The starting design was a 66-residue minibinder that rested its second and third helices against the mRNA interferase YafQ. Nothing here was measured: all structures and effects on binding are computed predictions.

Target sequence: MLRAVTTNQFEKDIKLAKKRGKDLNRIFHLMKLLLNEETIPLKHRDHSLSGTYVNRRECHIEPDWLLIYKLGSEEIIFERTGTHSDLFK

Starting binder: QDYEFDEEEQKALVELFEKLRKEKGFDFEFDFSGKESFSRQATRFIIFFYLEIGGEDANELFDLFQ

In silico complex, binder last:
């Protein structure tokens, strides 16, 4: 099981998602799968990123609700969450 | 901007969070030096509580900051 780390921006992103009426249980469930190194269902389209987010991965909590994270050897860093527009401006 | 709690609210929440942390046995320390707001630390606590322990009531805990 990886050690979970969050960034300050991720914490702000979580508050915004709650304010927008998102069900935070959905993102926390996906985060638990990731930190436990469990198989991610294909519907979440987990994949690597390049460019600005090189060495990061992206999952879809919903079609336009994304989770960006970085895998380390003993830790997982949850960096951002939000809409495609929020994250890829 | 983070919402600031008064001293009594902060004390009550710290006691609740410390009770939850000790009962469930995970590492978390609040920093009262003023480098980071209590509201941000409380948000981080709720996130880590949910990730480490799991609970059906994460939305209810976040409602404390609404």

From binder helix 2, I47, Y50 and L51 covered a hydrophobic patch made of target I14, F28, M31 and L35, while F48 reached the target's strand at A4 and V5. From helix 3, F62 lay against target I14, K18, L24 and F28. Salt bridges joined binder R44 to target E11 and binder D63 to target K18. Each mutant was made from, and compared with, the best design so far, called the template. Swaps always name binder residues.

Q66E changed the terminal glutamine, which grazed target K18. With this swap, predicted binding stayed about where it was. The glutamate also only brushed the lysine, probably too loosely for its charge to matter, and the template was kept.

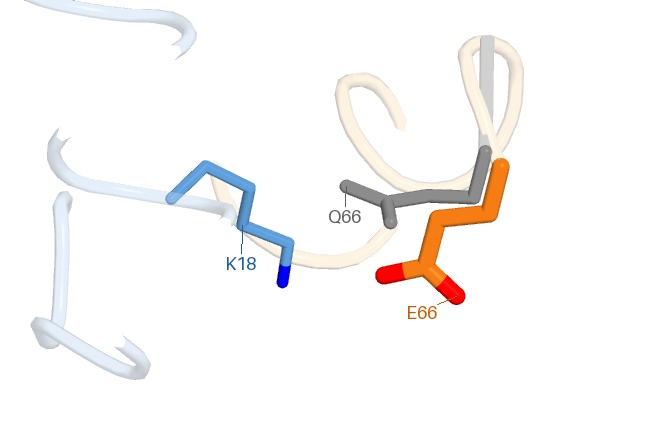
Q66E beside target K18, with the old side chain gray, the new one orange and the target blue. Each close-up shows one of several predicted models, with close polar atoms joined by dashes; the discussion ignores those that don't recur across predictions.

In R40N+A42L+A58P, the old arginine had skimmed target N8, E11, K12 and K15, binder A42 had no lasting contact, and binder A58 had leaned on target F28. The prediction was a large gain for binding, and this mutant became the template. The asparagine hydrogen-bonded to target E11, the proline spread across target L24, N25 and F28, and the leucine stayed out of contact. Binder T43 and I47 also gained packing, suggesting better seating overall, though no single swap can take the credit.

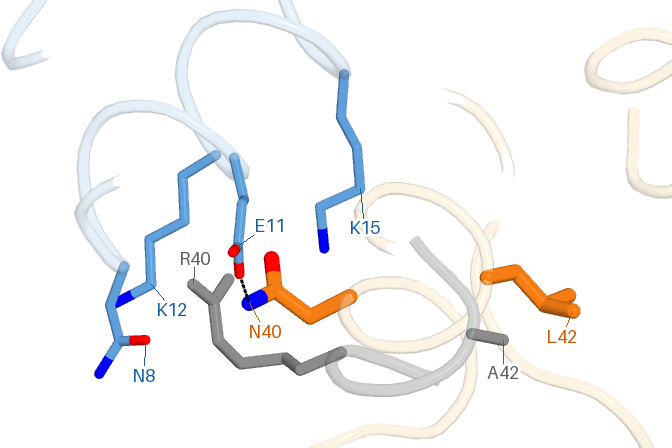
R40N and A42L, with target N8, E11, K12 and K15.

E36K+N40S+Y50F+F62Y replaced the glutamate and asparagine next to target E11, the tyrosine on target F28 and H29, and the phenylalanine on target I14, K18 and L24. The set greatly weakened the modelled interaction. Although the lysine formed a salt bridge with target E11 and the serine bonded to target K15, the new rings gave up target H29 and I14. Lost packing may have outweighed the better charge match.

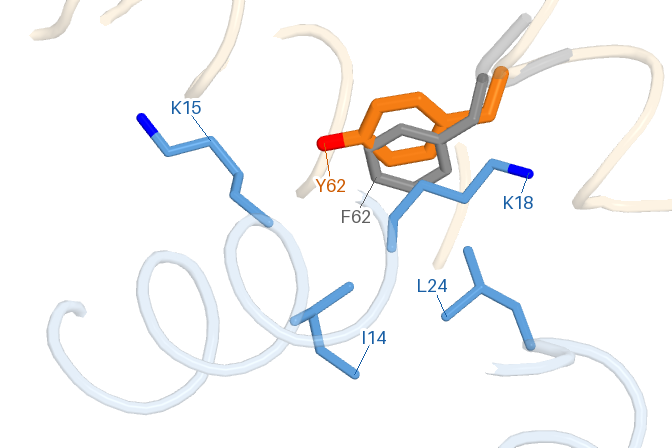
F62Y among target I14, K15, K18 and L24.

F62M alone changed that same phenylalanine on target I14, K18 and L24. This binder was predicted to bind far more avidly than the template, and replaced it. Methionine lay along target K15, K18 and L24, while binder N59 gained contact with target K18 and binder Q66 with target K15. A flexible, unbranched side chain plausibly suited the lysines' hydrocarbon stems better than a rigid ring.

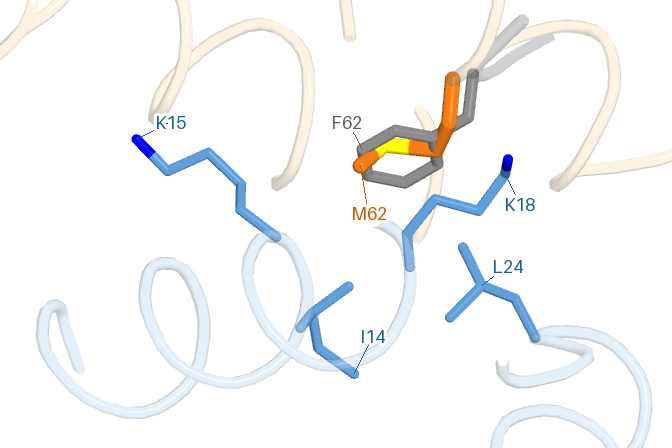
F62M with target I14, K15, K18 and L24.

N59E altered an asparagine that touched target K18 and hydrogen-bonded to target D23 and the backbone of target L24. Against the template, the prediction was much weaker. No reliable bound arrangement emerged. A longer, negative side chain would probably repel target D23, and could not donate a hydrogen bond as the amide could.

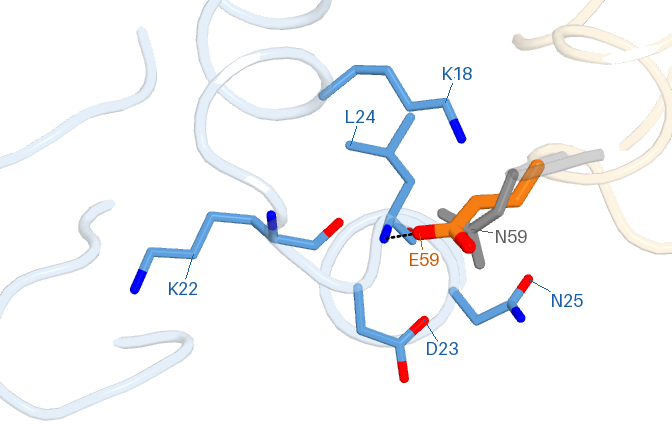
N59E near target K18, D23 and L24.

F38L+F48Q+Y50F+P58I changed, in order, a residue outside the interface, the ring on target A4, V5 and T6, the tyrosine on target F28 and H29, and the proline on target L24, N25 and F28. With these swaps, computed binding dropped sharply. Isoleucine kept the proline's partners and the new phenylalanine reached target K32, but glutamine let go of the strand, a likely contributor.

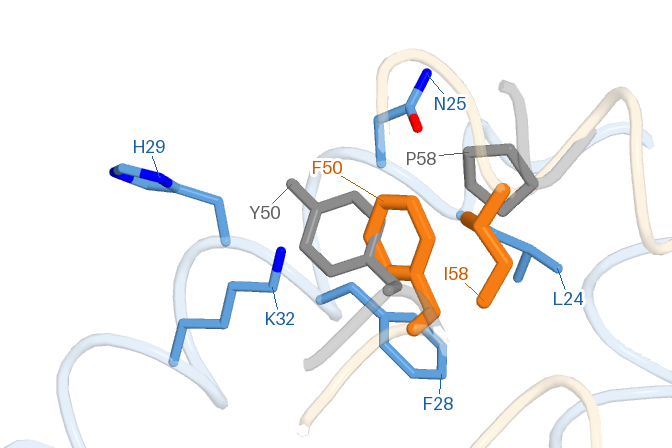
P58I and Y50F against target L24, N25, F28, H29 and K32.

R44H+Y50S+M62E replaced the salt-bridge partner of target E11, the ring on target F28 and H29, and the methionine on target K15, K18 and L24. It amounted to a large predicted loss, with no trustworthy placement of the binder. Giving up an ion pair and hydrophobic cover together may have been too much.

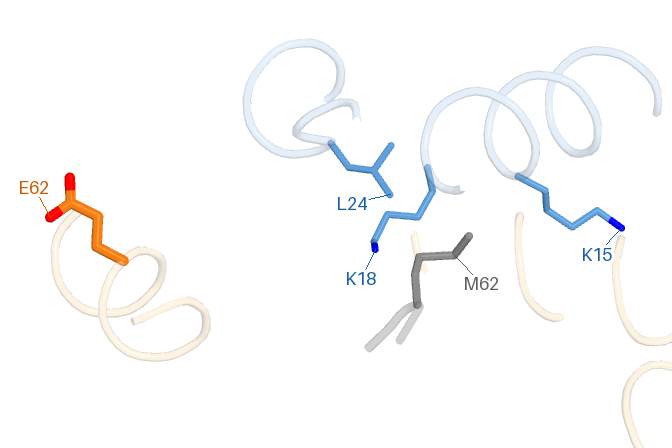
M62E laid onto the earlier design's pose, with target K15, K18 and L24.

R44I+F48T+M62W+D63Q changed the salt-bridge partners of target E11 and K18, the ring on the target's strand, and the methionine by target L24. Its effect was to weaken the predicted interaction severely. The binder shifted, bringing isoleucine onto target A4 and V5 and leaving threonine just grazing target L35. Tryptophan found broad contact and glutamine touched target K18, but these apparently could not make up for the original fit and ion pairs.

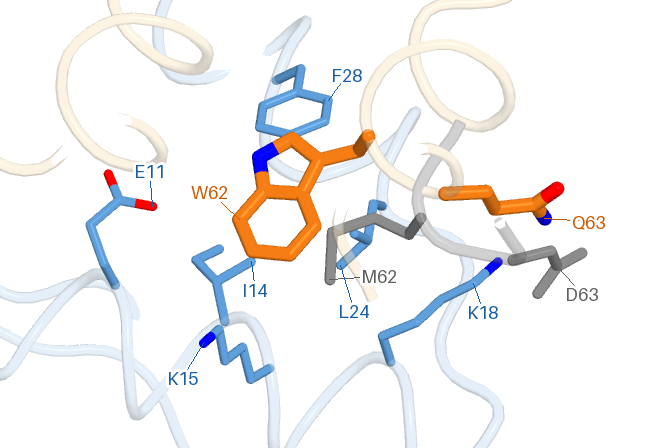
M62W and D63Q with target I14, K15, K18, L24 and F28.

In E36I+N40L+I47L+Y50R, the old glutamate had sat near target E11, the asparagine had bonded to target N8 and K15, the isoleucine had covered target T6, F10 and F28, and the tyrosine had met target F28 and H29. The mutant was expected to bind far less avidly than the template. Without a dependable model of the complex, lost hydrogen bonds and disturbed central packing were only possible explanations.

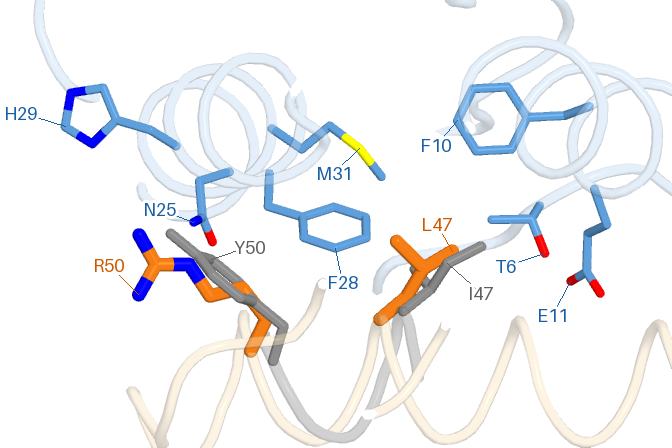
I47L and Y50R with target T6, F10, F28 and H29.

S39A+Y50F+P58A changed a serine bonded to target K15, the tyrosine on target F28 and H29, and the proline on target L24, N25 and F28. Beside the template, it came out far weaker in prediction. Neither alanine held a steady contact, and phenylalanine kept only target F28, so several small deletions seem to have added up.

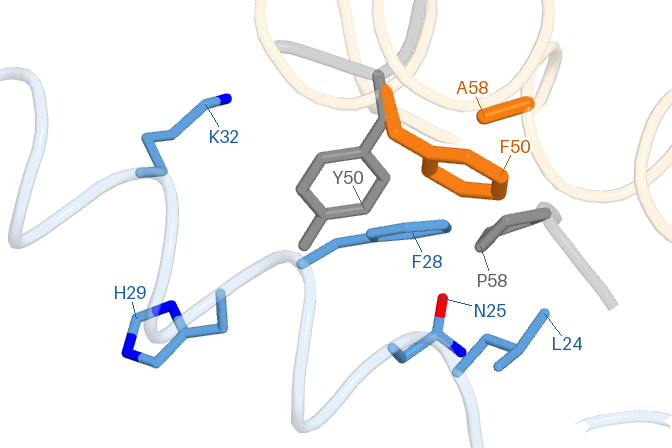
Y50F and P58A beside target L24, N25, F28 and H29.

S37A+N40I+Q66N replaced a serine that brushed target K15, the asparagine bonded to target N8 and K15, and the glutamine on target K15 and K19. When these swaps were made, predicted binding fell steeply. Isoleucine rested on target E11 and K12, alanine made no lasting contact, and the shorter terminal amide scarcely reached target K18. The loss of hydrogen bonds around target K15 was a plausible cause.

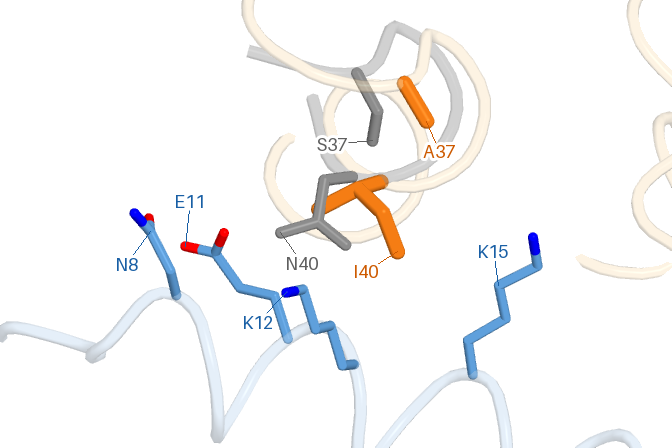
N40I and S37A with target N8, E11, K12 and K15.

L51V shortened the leucine nestled against target M31, K32 and L35. This was a large loss for predicted binding, and the binder had no convincing docked position. Valine is also hydrophobic, but it probably lacked the reach, and its branching near the backbone suits a helix less well.

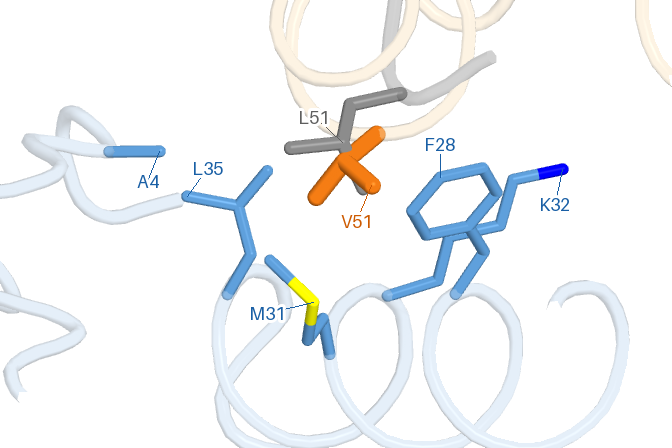
L51V facing target M31, K32 and L35.

E56V changed a loop residue with no regular target partner. It left the computed interaction essentially alone and was not carried forward. Valine merely skimmed target N25, consistent with a position at the rim of the interface.

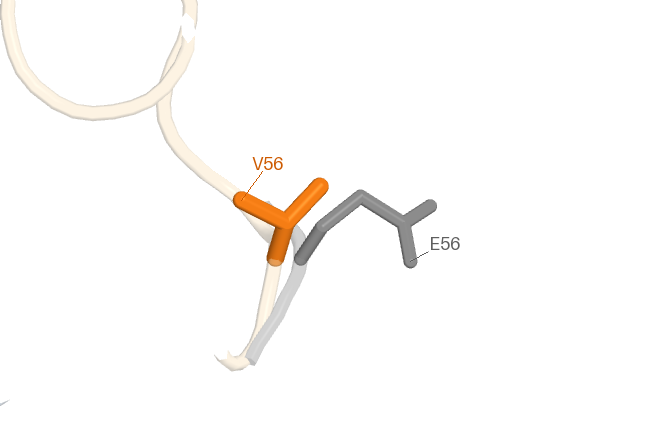
E56V, with no target residue near enough to draw.

S37N+R44E+P58V altered the serine near target K15, the arginine paired with target E11, and the proline on target L24, N25 and F28. This binder was predicted to hold the target much less avidly than the template did. Its contacts could not be assigned with confidence, but setting a glutamate opposite target E11 would be expected to turn attraction into repulsion.

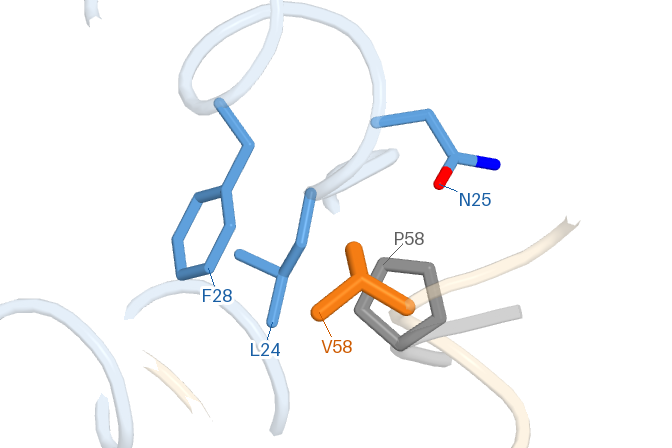
P58V with target L24, N25 and F28.

T43V+F48H+Y50V changed the threonine on target E11, I14 and K15, the ring on the target's strand, and the tyrosine on target F28 and H29. Relative to the template, modelled binding was far weaker. Histidine hydrogen-bonded to target T6, but the valines kept only target E11 and F28, respectively. Extra contacts from binder I47 and L51 apparently did not offset the thinner packing.

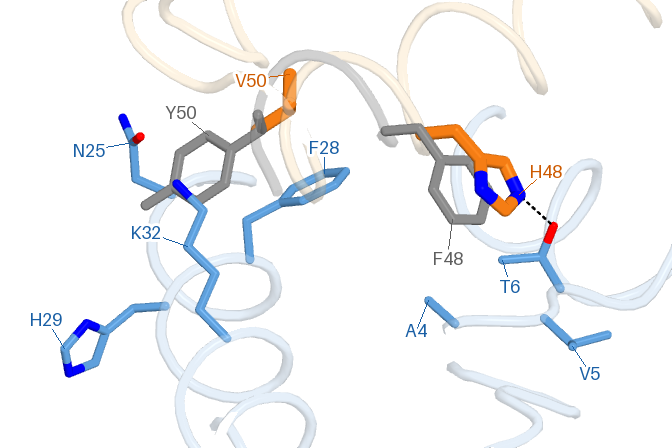
F48H and Y50V with target A4, V5, T6, F28 and H29.

T43I+P58A+M62F enlarged that threonine and reverted both the proline on target L24, N25 and F28 and the methionine on target K15, K18 and L24. With this combination, predicted binding went far down. Isoleucine lost target I14, alanine lost target L24, and phenylalanine traded target K15 for I14 and F28. This agreed with the earlier preference for methionine, though the other swaps may have contributed.

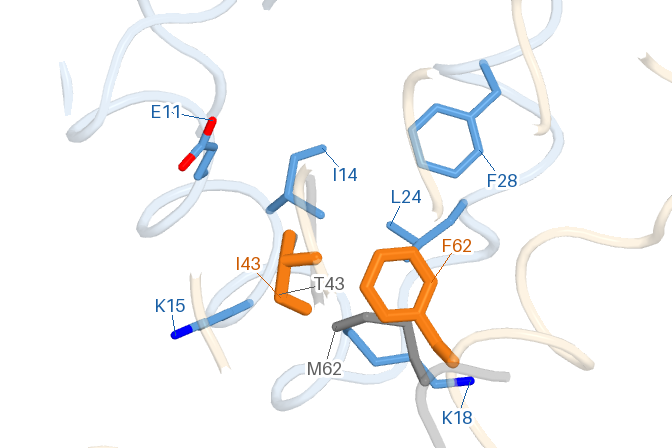
M62F and T43I among target E11, I14, K15, K18, L24 and F28.

D6S+L16E+F38L+L64K changed only residues without steady target contact. The prediction was a gain for binding, and the mutant became the template. None of the new residues engaged the target either, so the contacts did not explain the result.

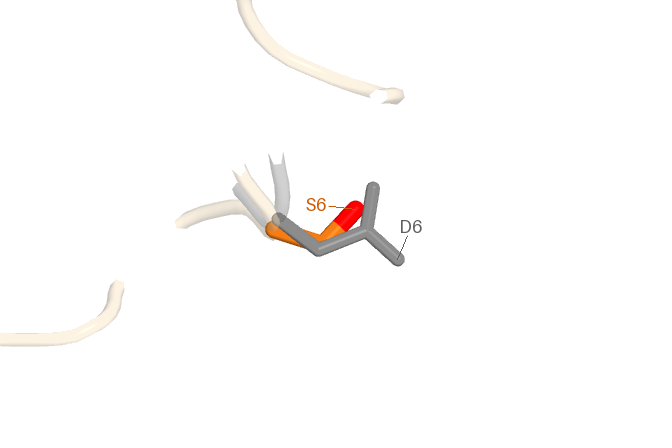
D6S, with no target residue close enough to show.

N59R+M62I+D63L+Q66W replaced the asparagine bonded to target D23 and L24, the methionine on target K15, K18 and L24, the aspartate paired with target K18, and the terminal glutamine, now only grazing the target's lysines. These swaps greatly weakened the predicted interaction. Tryptophan settled on target K18 and L24, but isoleucine lost contact, and arginine and leucine just brushed target N25. Binder helix 3 appeared to have lost much of its grip.

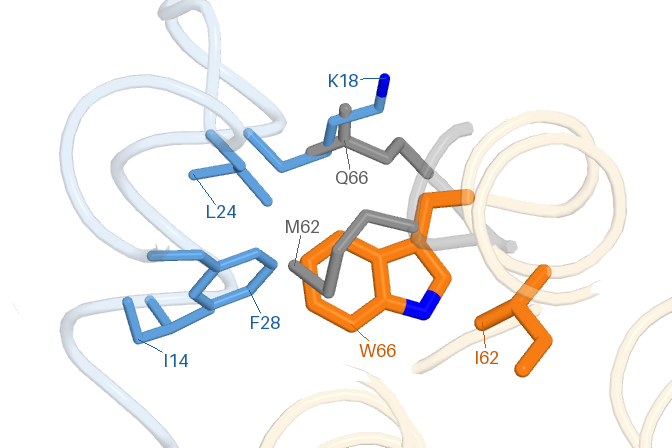
Q66W and M62I with target I14, K18, L24 and F28, the old binder laid onto the new pose.

The best design carried R40N+A42L+A58P, F62M and D6S+L16E+F38L+L64K, and was predicted to bind far better than the start, with a confidently modelled interface.

Final binder: QDYEFSEEEQKALVEEFEKLRKEKGFDFEFDFSGKESLSNQLTRFIIFFYLEIGGEDPNELMDKFQ

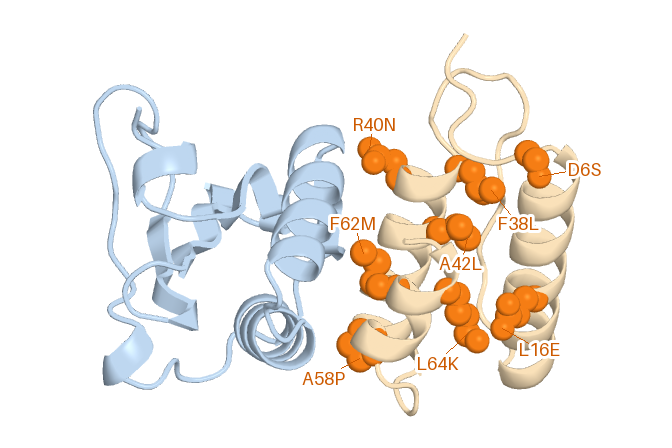
The final complex, with the target pale blue, the binder pale orange and side chains that differ from the start as orange spheres.

Against YafQ, the predictions favored a hydrophobic center with a well-matched polar border. Single swaps gave the clearest evidence: methionine over phenylalanine at binder position 62, leucine over valine at 51, and asparagine over glutamate at 59, next to target D23. Combined swaps suggested, less directly, keeping binder I47, Y50 and P58 around target F28, binder F48 on the strand, and binder T43 against target I14. At the border, the favored design had binder S39 and N40 hydrogen-bonded to target K15, and binder R44 and D63 paired with target E11 and K18. By these predictions, the things to avoid were smaller or polar replacements for the hydrophobic side chains, the loss of those border partners, and new acidic groups facing target D23 or E11.